# Reading the interface of a minibinder against a cation transporter

A histidine on a strand of the target, a cation transporter, is the landmark of this site. Leucines and valines lie around it, along with several charged side chains and a glycine-containing loop. The binder, an 87-residue minibinder, meets this surface with helices 1 and 4. All structures and binding outcomes described here are computed, not measured.

Target sequence: MKLHDLTSHARAGHIEELNLISLEGGIYLLEARIDGRSHSLDDGRGHAVHLRSVEHAREVLHEFPELPFHLVHSVVHDEMCGMEADSRDTLRVPMSTRTSH

Starting binder sequence: SRARRLAREQMRQLKRWLRKFIKLDRVAGLDAKKLIDQFDAALKAGDVRRMKAVLRQIQALRKKHPKKAGYFETIAYIMEYMIRLEQ

Predicted structure:
Amino acid sequence: MKLHDLTSHARAGHIEELNLISLEGGIYLLEARIDGRSHSLDDGRGHAVHLRSVEHAREVLHEFPELPFHLVHSVVHDEMCGMEADSRDTLRVPMSTRTSH
Amino acid sequence: SRARRLAREQMRQLKRWLRKFIKLDRVAGLDAKKLIDQFDAALKAGDVRRMKAVLRQIQALRKKHPKKAGYFETIAYIMEYMIRLEQ
């Protein structure tokens, strides 16, 4: 899902939750739950957009209203999108879509 | 209080996650553990000034451990969240 479409869903109140998924190498993916389905932020060519930091993610989301948003991190490689992780080992912390700066 | 309960729950989650981090990268993980333990002590004391000082030290560690900078950014964000709960 491209950013424009994701922004439209956010403004319409369709996003049930938003997750910033931390991966190895300092890369972040953005995932939105819409109508019970997960959608990744992508570049329109089927490739997930790689965000470089939490701050970069907030810049991308600067127009989003407040909604359920979490930073998600696990230590096990390749687990966030394709493998079941032990939920006790996954770090989930509430975030705000609004920047305080 | 509810805020204190949420902060303690977040700290427990962070400590479980930290055990895995230490197994992955002992040097970076032990540097993180030193500061997380200091933060936990400050949290128990309600000492927001010390909590903020530890947060700054965690942020500085990203330069020492560039391959794990995302891990320290995650720790820093959790510390920010717990500081907000104390305020």
């Amino acid at each position: 899902m491209k950013l424009h479409d994701l922004t439209s869903h956010a403004r319409a109140g369709h996003i049930e939750e938003l997750n910033l998924i931390s991966l190895e190498g300092g890369i972040y993916l953005l995932e939105a739950r819409i109508d019970g389905r997960s959608h990744s932020l992508d570049d329109g060519r089927g490739h997930a957009v790689h965000l470089r930091s939490v701050e970069h993610a907030r810049e991308v989301l600067h127009e989003f209203p407040e909604l359920p948003f979490h930073l998600v991190h696990s230590v096990v490689h390749d687990e966030m999108c394709g493998m079941e992780a032990d939920s006790r080992d996954t770090l989930r912390v509430p975030m705000s879509t609004r920047t305080s700066h | 209080s509810r805020a204190r309960r949420l902060a303690r729950e977040q700290m427990r989650q962070l400590k479980r996650w930290l055990r895995k981090f230490i197994k992955l990268d002992r040097v970076a993980g032990l540097d993180a553990k030193k500061l997380i333990d200091q933060f936990d002590a400050a949290l128990k004391a309600g000492d927001v000034r010390r909590m903020k000082a530890v947060l700054r030290q965690i942020q500085a560690l990203r330069k020492k451990h560039p391959k794990k900078a995302g891990y320290f950014e995650t720790i820093a964000y959790i510390m920010e969240y717990m500081i907000r709960l104390e305020q």

## Design 1: Trp17Phe and Tyr77Glu

In the starting binder, Trp17 on helix 1 hydrogen-bonds to target His73 and rests against His73, Val75 and Leu91. Tyr77 on helix 4 touches target Val54, Leu71, Val93 and Met95 and hydrogen-bonds to Arg58. What happens when they become phenylalanine and glutamate, respectively?

Result: The pair scores above the start and becomes the best design so far. Glu77 forms a salt bridge with target Arg58 and still touches Val54 and Leu71. Phe17 keeps the packing of tryptophan without its hydrogen bond. The charge pair is a plausible source of the gain, but this design alone cannot separate the two mutations.

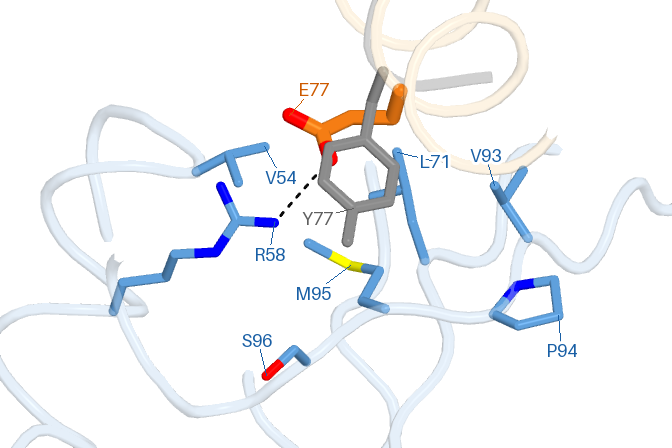
Tyr77Glu near target Val54, Arg58 and Leu71, with the old side chain gray, the new one orange and target residues blue. Each close-up shows one of several predicted models, with close polar atoms joined by dashes; the text counts only contacts that most of the models share.

## Design 2: Phe17Trp

Binder Phe17 lies against target His73, Val75 and Leu91. With Glu77 in place, how does a return to tryptophan compare?

Result: The modelled interaction gets stronger, and Trp17 is carried forward. It touches the same three residues and hydrogen-bonds to the backbone of target His73, so its broader ring and NH donor probably both help. This design differs from the start only by Tyr77Glu, which shows that mutation to be favorable on its own.

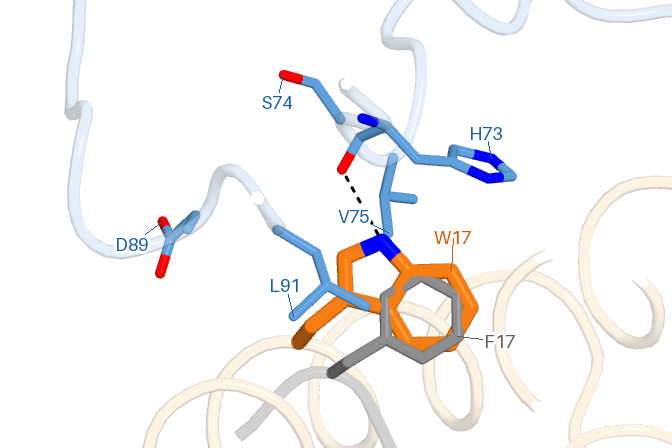
Phe17Trp beside target His73, Val75 and Leu91.

## Design 3: Glu77Asp

Binder Glu77 pairs with target Arg58 and contacts Val54 and Leu71. What follows when aspartate offers the same charge on a side chain one carbon shorter?

Result: The design scores far below the best design so far, and Glu77 stays. No reliable binding arrangement emerges, so the new contacts are unknown. A reasonable inference is that the carboxylate needs the length of glutamate to reach the arginine.

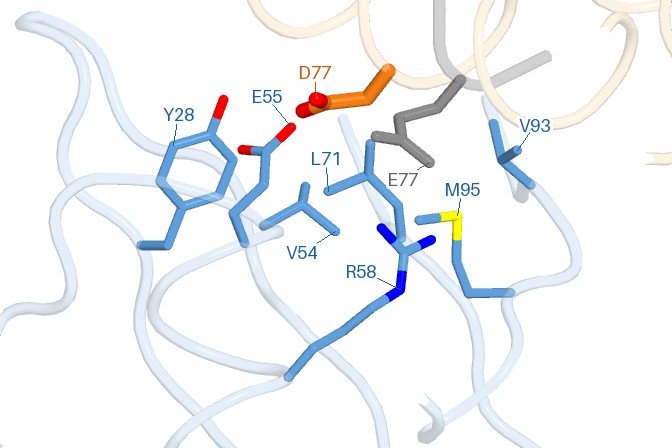
Glu77Asp with target Val54, Arg58 and Leu71.

## Design 4: Tyr71Asn and Glu77Ile

Tyr71 on binder helix 4 hydrogen-bonds to target Glu24 and leans on Glu24 and His73, while binder Glu77 holds the salt bridge to target Arg58. How does the design fare with asparagine at 71 and isoleucine at 77?

Result: The calculation strongly disfavors the pair, and neither mutation is kept. Asn71 bonds to the backbone of target Glu24 and Gly26, and Ile77 touches target Leu71 and Met95. The binder shifts, and its Trp17 loses both the His73 backbone bond and the Leu91 contact on the target. Losing the salt bridge, the aromatic ring or both could be responsible.

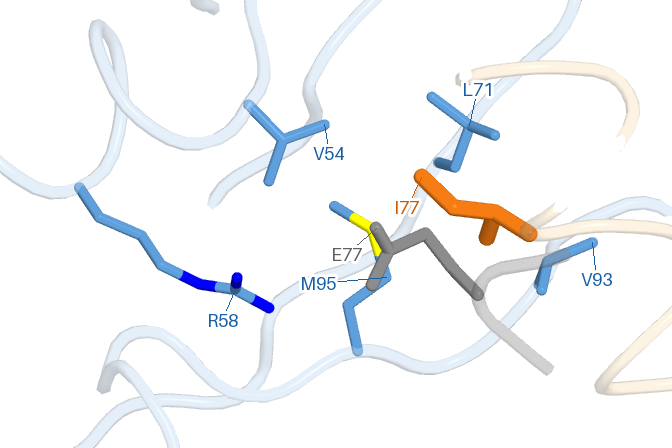
Glu77Ile among target Arg58, Leu71 and Met95.

## Design 5: Glu73Asp and Tyr81Ile

On helix 4, binder Glu73 hydrogen-bonds to target Tyr28, and binder Tyr81 sits against target Pro94. What is the effect of shortening the acid and replacing the ring with isoleucine?

Result: The design scores about level with the best design so far and is set aside. Asp73 still bonds to target Tyr28, and Ile81 still meets target Pro94. Binder Lys68 gains a salt bridge to target Glu24, while some contacts with target Leu91 and Arg92 disappear. Both mutations may be tolerated, or their effects may cancel.

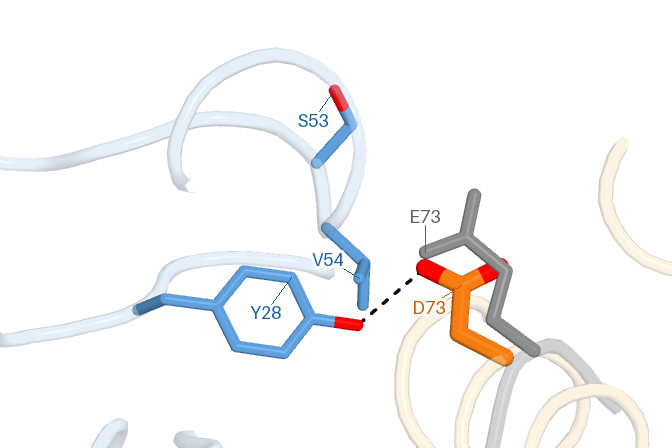
Glu73Asp near target Tyr28, Ser53 and Val54.

## Design 6: Tyr71His

Binder Tyr71 touches target His73 and Glu24 and hydrogen-bonds to the latter. How does the smaller ring of histidine compare?

Result: The modelled interaction gets weaker, so tyrosine remains. His71 keeps the contact with target His73 but no longer engages Glu24. It is probably too short to span both partners.

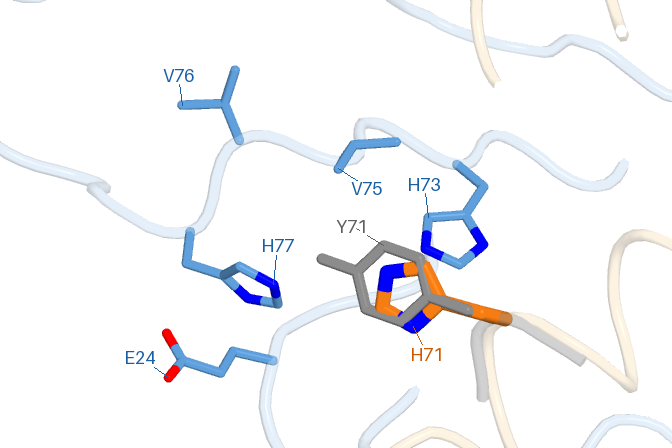
Tyr71His with target Glu24, His73 and Val75.

## Design 7: Arg16Gln

Arg16 on binder helix 1 only grazes target Arg88. What does exchanging its positive charge for neutral glutamine do?

Result: The calculation finds essentially no difference, and the mutation is not adopted. Gln16 has no lasting contact with the target, and a few contacts with target Leu91 and Arg92 lapse elsewhere. Position 16 appears to be peripheral.

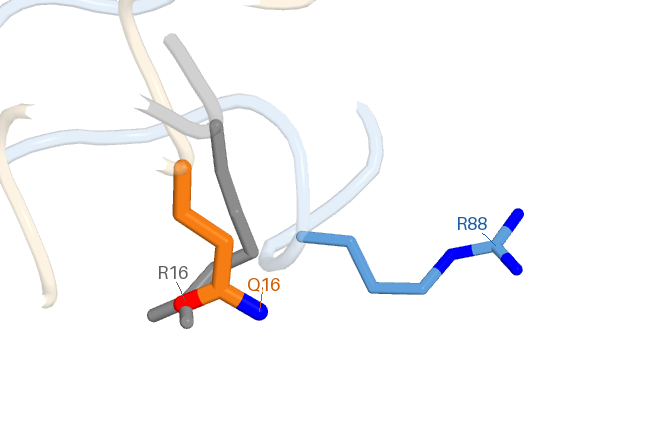
Arg16Gln beside target Arg88.

## Design 8: Gly70Leu

Gly70 on binder helix 4 makes only faint contact with target Tyr28 and His73. What happens when leucine adds a hydrophobic side chain here?

Result: This design falls far below the best design so far and is dropped. Leu70 rests on target Gly26 and Tyr28, while binder Tyr71 loses its packing against target Glu24. A branched, nonpolar group may cover polar backbone atoms of the target loop without offering them hydrogen bonds, though the contacts alone do not explain so large a loss.

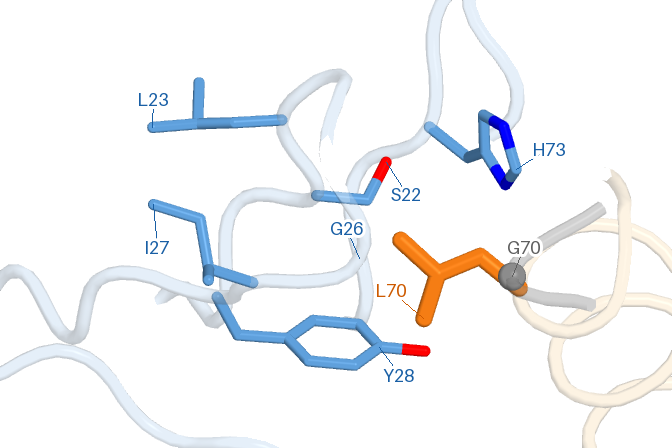
Gly70Leu near target Gly26, Tyr28 and His73.

## Design 9: Thr74Leu

Thr74 on binder helix 4 nestles among target Leu71, His73 and Leu91 and hydrogen-bonds to the histidine. How does the larger, wholly nonpolar leucine fare?

Result: Leucine is heavily disfavored by the calculation, and Thr74 stays. The binder can no longer be placed on the target with confidence. The likely cause is crowding where helix 4 approaches the target strand.

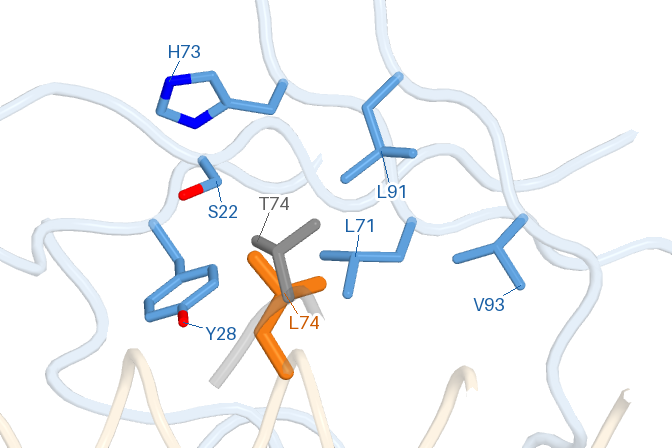
Thr74Leu among target Leu71, His73 and Leu91.

## Design 10: Trp17Tyr

Binder Trp17 covers target His73, Val75 and Leu91 and bonds to the His73 backbone. What comes of substituting tyrosine, another aromatic hydrogen-bond donor?

Result: The modelled interaction gets much weaker, and tryptophan is retained. There is no dependable model of this complex to inspect. Tyrosine carries its donor at the tip of the ring, which may put a polar group where it finds no partner, a problem phenylalanine would not have.

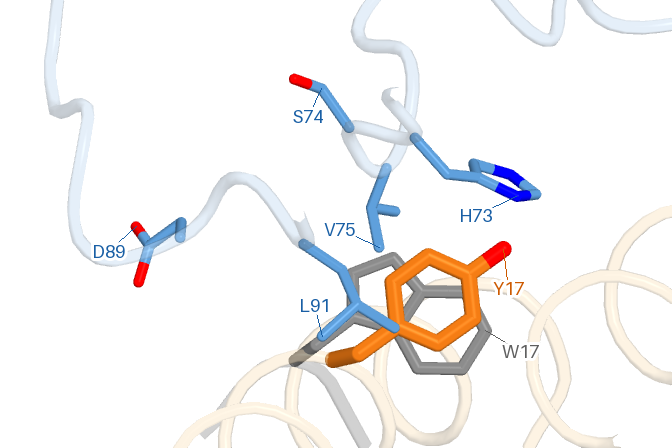
Trp17Tyr, laid onto the earlier design's pose, with target His73, Val75 and Leu91.

## Design 11: Thr74Ala

Binder Thr74 contacts target Leu71, His73 and Leu91, with a hydrogen bond to His73. What happens when it is trimmed to alanine?

Result: The design scores about the same as the best design so far, which keeps threonine. Ala74 touches only target His73. Elsewhere, binder Leu14 reaches target Leu91 and Trp17 reaches target Thr90, while Tyr71 lets go of target Glu24. Taken with the leucine variant, this suggests that small size matters more here than the hydroxyl.

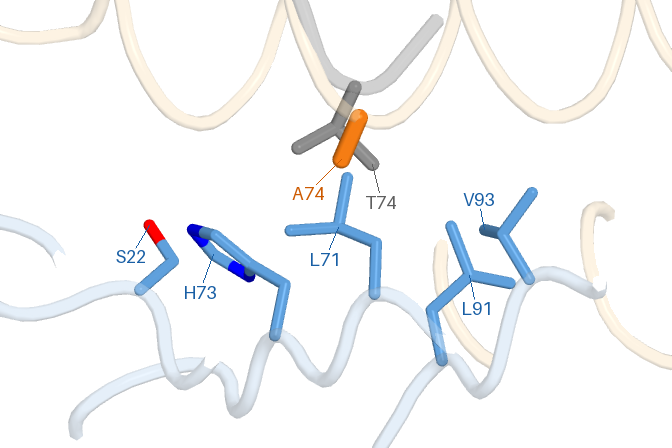
Thr74Ala with target Leu71, His73 and Leu91.

## Design 12: Tyr71Ala

The ring of binder Tyr71 spans target Glu24 and His73. How does the design respond when only a methyl group remains?

Result: Alanine scores below tyrosine and is not kept. It just brushes target His73, and binder Trp17 and Thr74 both lose their hydrogen bonds to that residue. New packing elsewhere does not appear to compensate. As with histidine at this position, the loss coincides with giving up target Glu24.

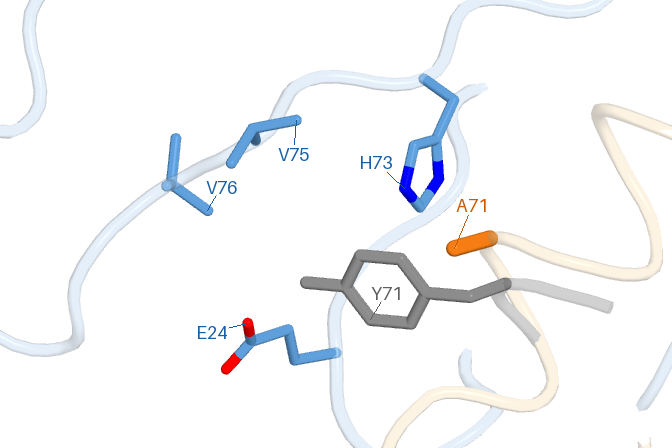
Tyr71Ala near target Glu24, His73 and Val75.

## Design 13: Gly70Gln

Binder Gly70, lacking a side chain, scarcely reaches target Tyr28 and His73. What does a long, polar glutamine do in its place?

Result: Glutamine is favored by the calculation and joins the best design so far. Gln70 hydrogen-bonds to target Ser22 and to the backbone of Leu23, Gly26 and Ile27, and it lies against Gly26 and Tyr28. Leucine touches those last two as well, so the difference probably comes from the amide, which can both donate and accept hydrogen bonds.

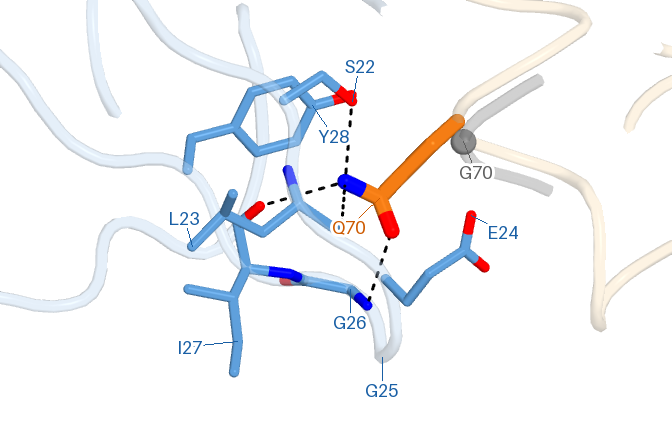
Gly70Gln beside the target segment from Ser22 to Tyr28.

## Design 14: Trp17Asn

Binder Trp17 still lies across target His73, Val75 and Leu91 and bonds to the His73 backbone. With Gln70 present, how does a small, polar asparagine compare?

Result: The modelled interaction weakens, and Trp17 stays. Asn17 bonds to the backbone of target Asp89 and touches Leu91, but leaves His73 and Val75. Binder Phe21 picks up target Val75, while Tyr71 loses target Glu24. A new hydrogen bond apparently cannot replace the broad surface of the indole ring.

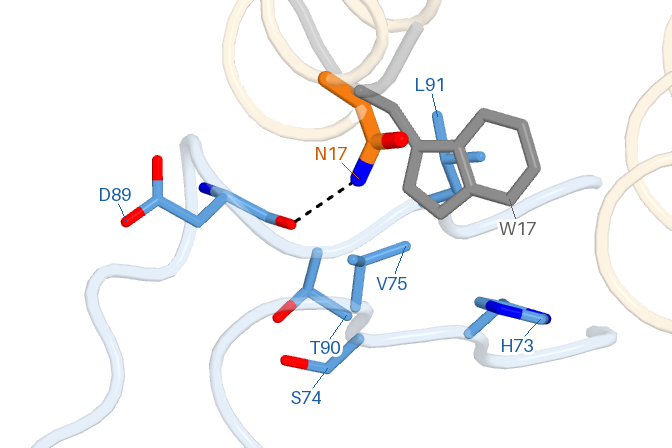
Trp17Asn with target His73, Val75, Asp89 and Leu91.

## Design 15: Thr74His

Binder Thr74 sits against target Leu71, His73 and Leu91 and bonds to His73. What is the effect of histidine, which is bulkier but still polar?

Result: The calculation disfavors it, so threonine is kept. His74 hydrogen-bonds to target Tyr28 and His73 and touches Leu71, while binder Gln70 loses its bond to the target Ile27 backbone. The contacts do not clearly explain the loss, although crowding would fit the leucine and alanine results too.

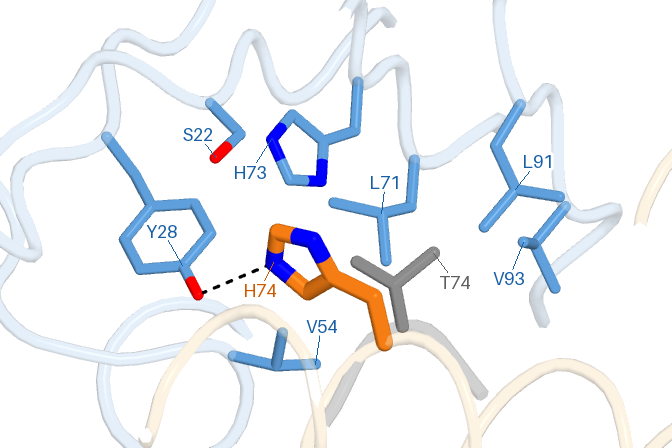
Thr74His among target Tyr28, Leu71 and His73.

## Design 16: Ile78Ala

Ile78 on binder helix 4 makes hydrophobic contact with target Leu91 and Val93. What follows when it shrinks to alanine?

Result: The design scores above the best design so far and replaces it. Ala78 touches only target Val93, and binder Trp17 gains contact with target Thr90. Less bulk may let the helices settle more comfortably on the target, but the contacts give only a partial explanation.

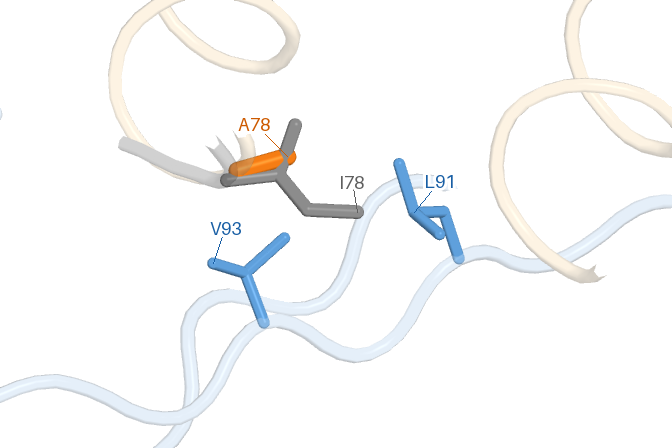
Ile78Ala beside target Leu91 and Val93.

## The best design overall

Design 16 ranks highest, carrying Gly70Gln, Tyr77Glu and Ile78Ala. It scores far above the start, and its interface is predicted with confidence.

Final binder sequence: SRARRLAREQMRQLKRWLRKFIKLDRVAGLDAKKLIDQFDAALKAGDVRRMKAVLRQIQALRKKHPKKAQYFETIAEAMEYMIRLEQ

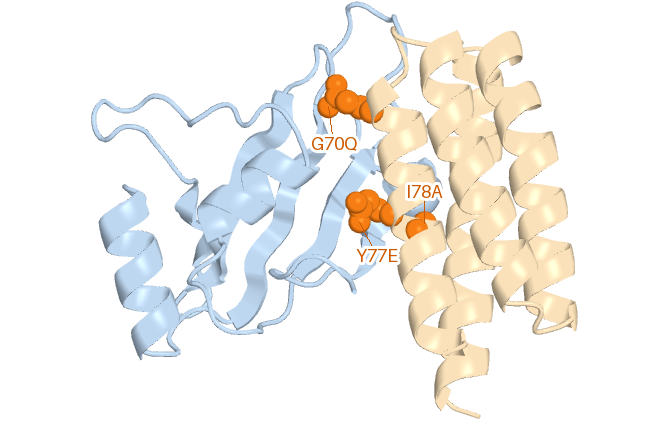
The whole final complex, with the target pale blue, the binder pale orange and the side chains that differ from the start as orange spheres.

## What this target wants from a binder

On helix 1, the predictions favor tryptophan at binder position 17, covering target His73, Val75, Thr90 and Leu91 and bonding to the His73 backbone. On helix 4, they favor polar groups with enough reach: glutamine at 70 for target Ser22 and the nearby backbone, tyrosine at 71 for target Glu24 and His73, and glutamate at 77 for target Arg58.

Between these anchors, the predictions favor small side chains, with threonine or alanine at binder position 74 and alanine at 78. Binder position 16 tolerates glutamine, and positions 73 and 81 tolerate aspartate and isoleucine when changed together.

The calculation disfavors phenylalanine, tyrosine or asparagine at binder position 17, leucine at 70, histidine or alanine at 71, bulky residues at 74 and a shortened acid at 77.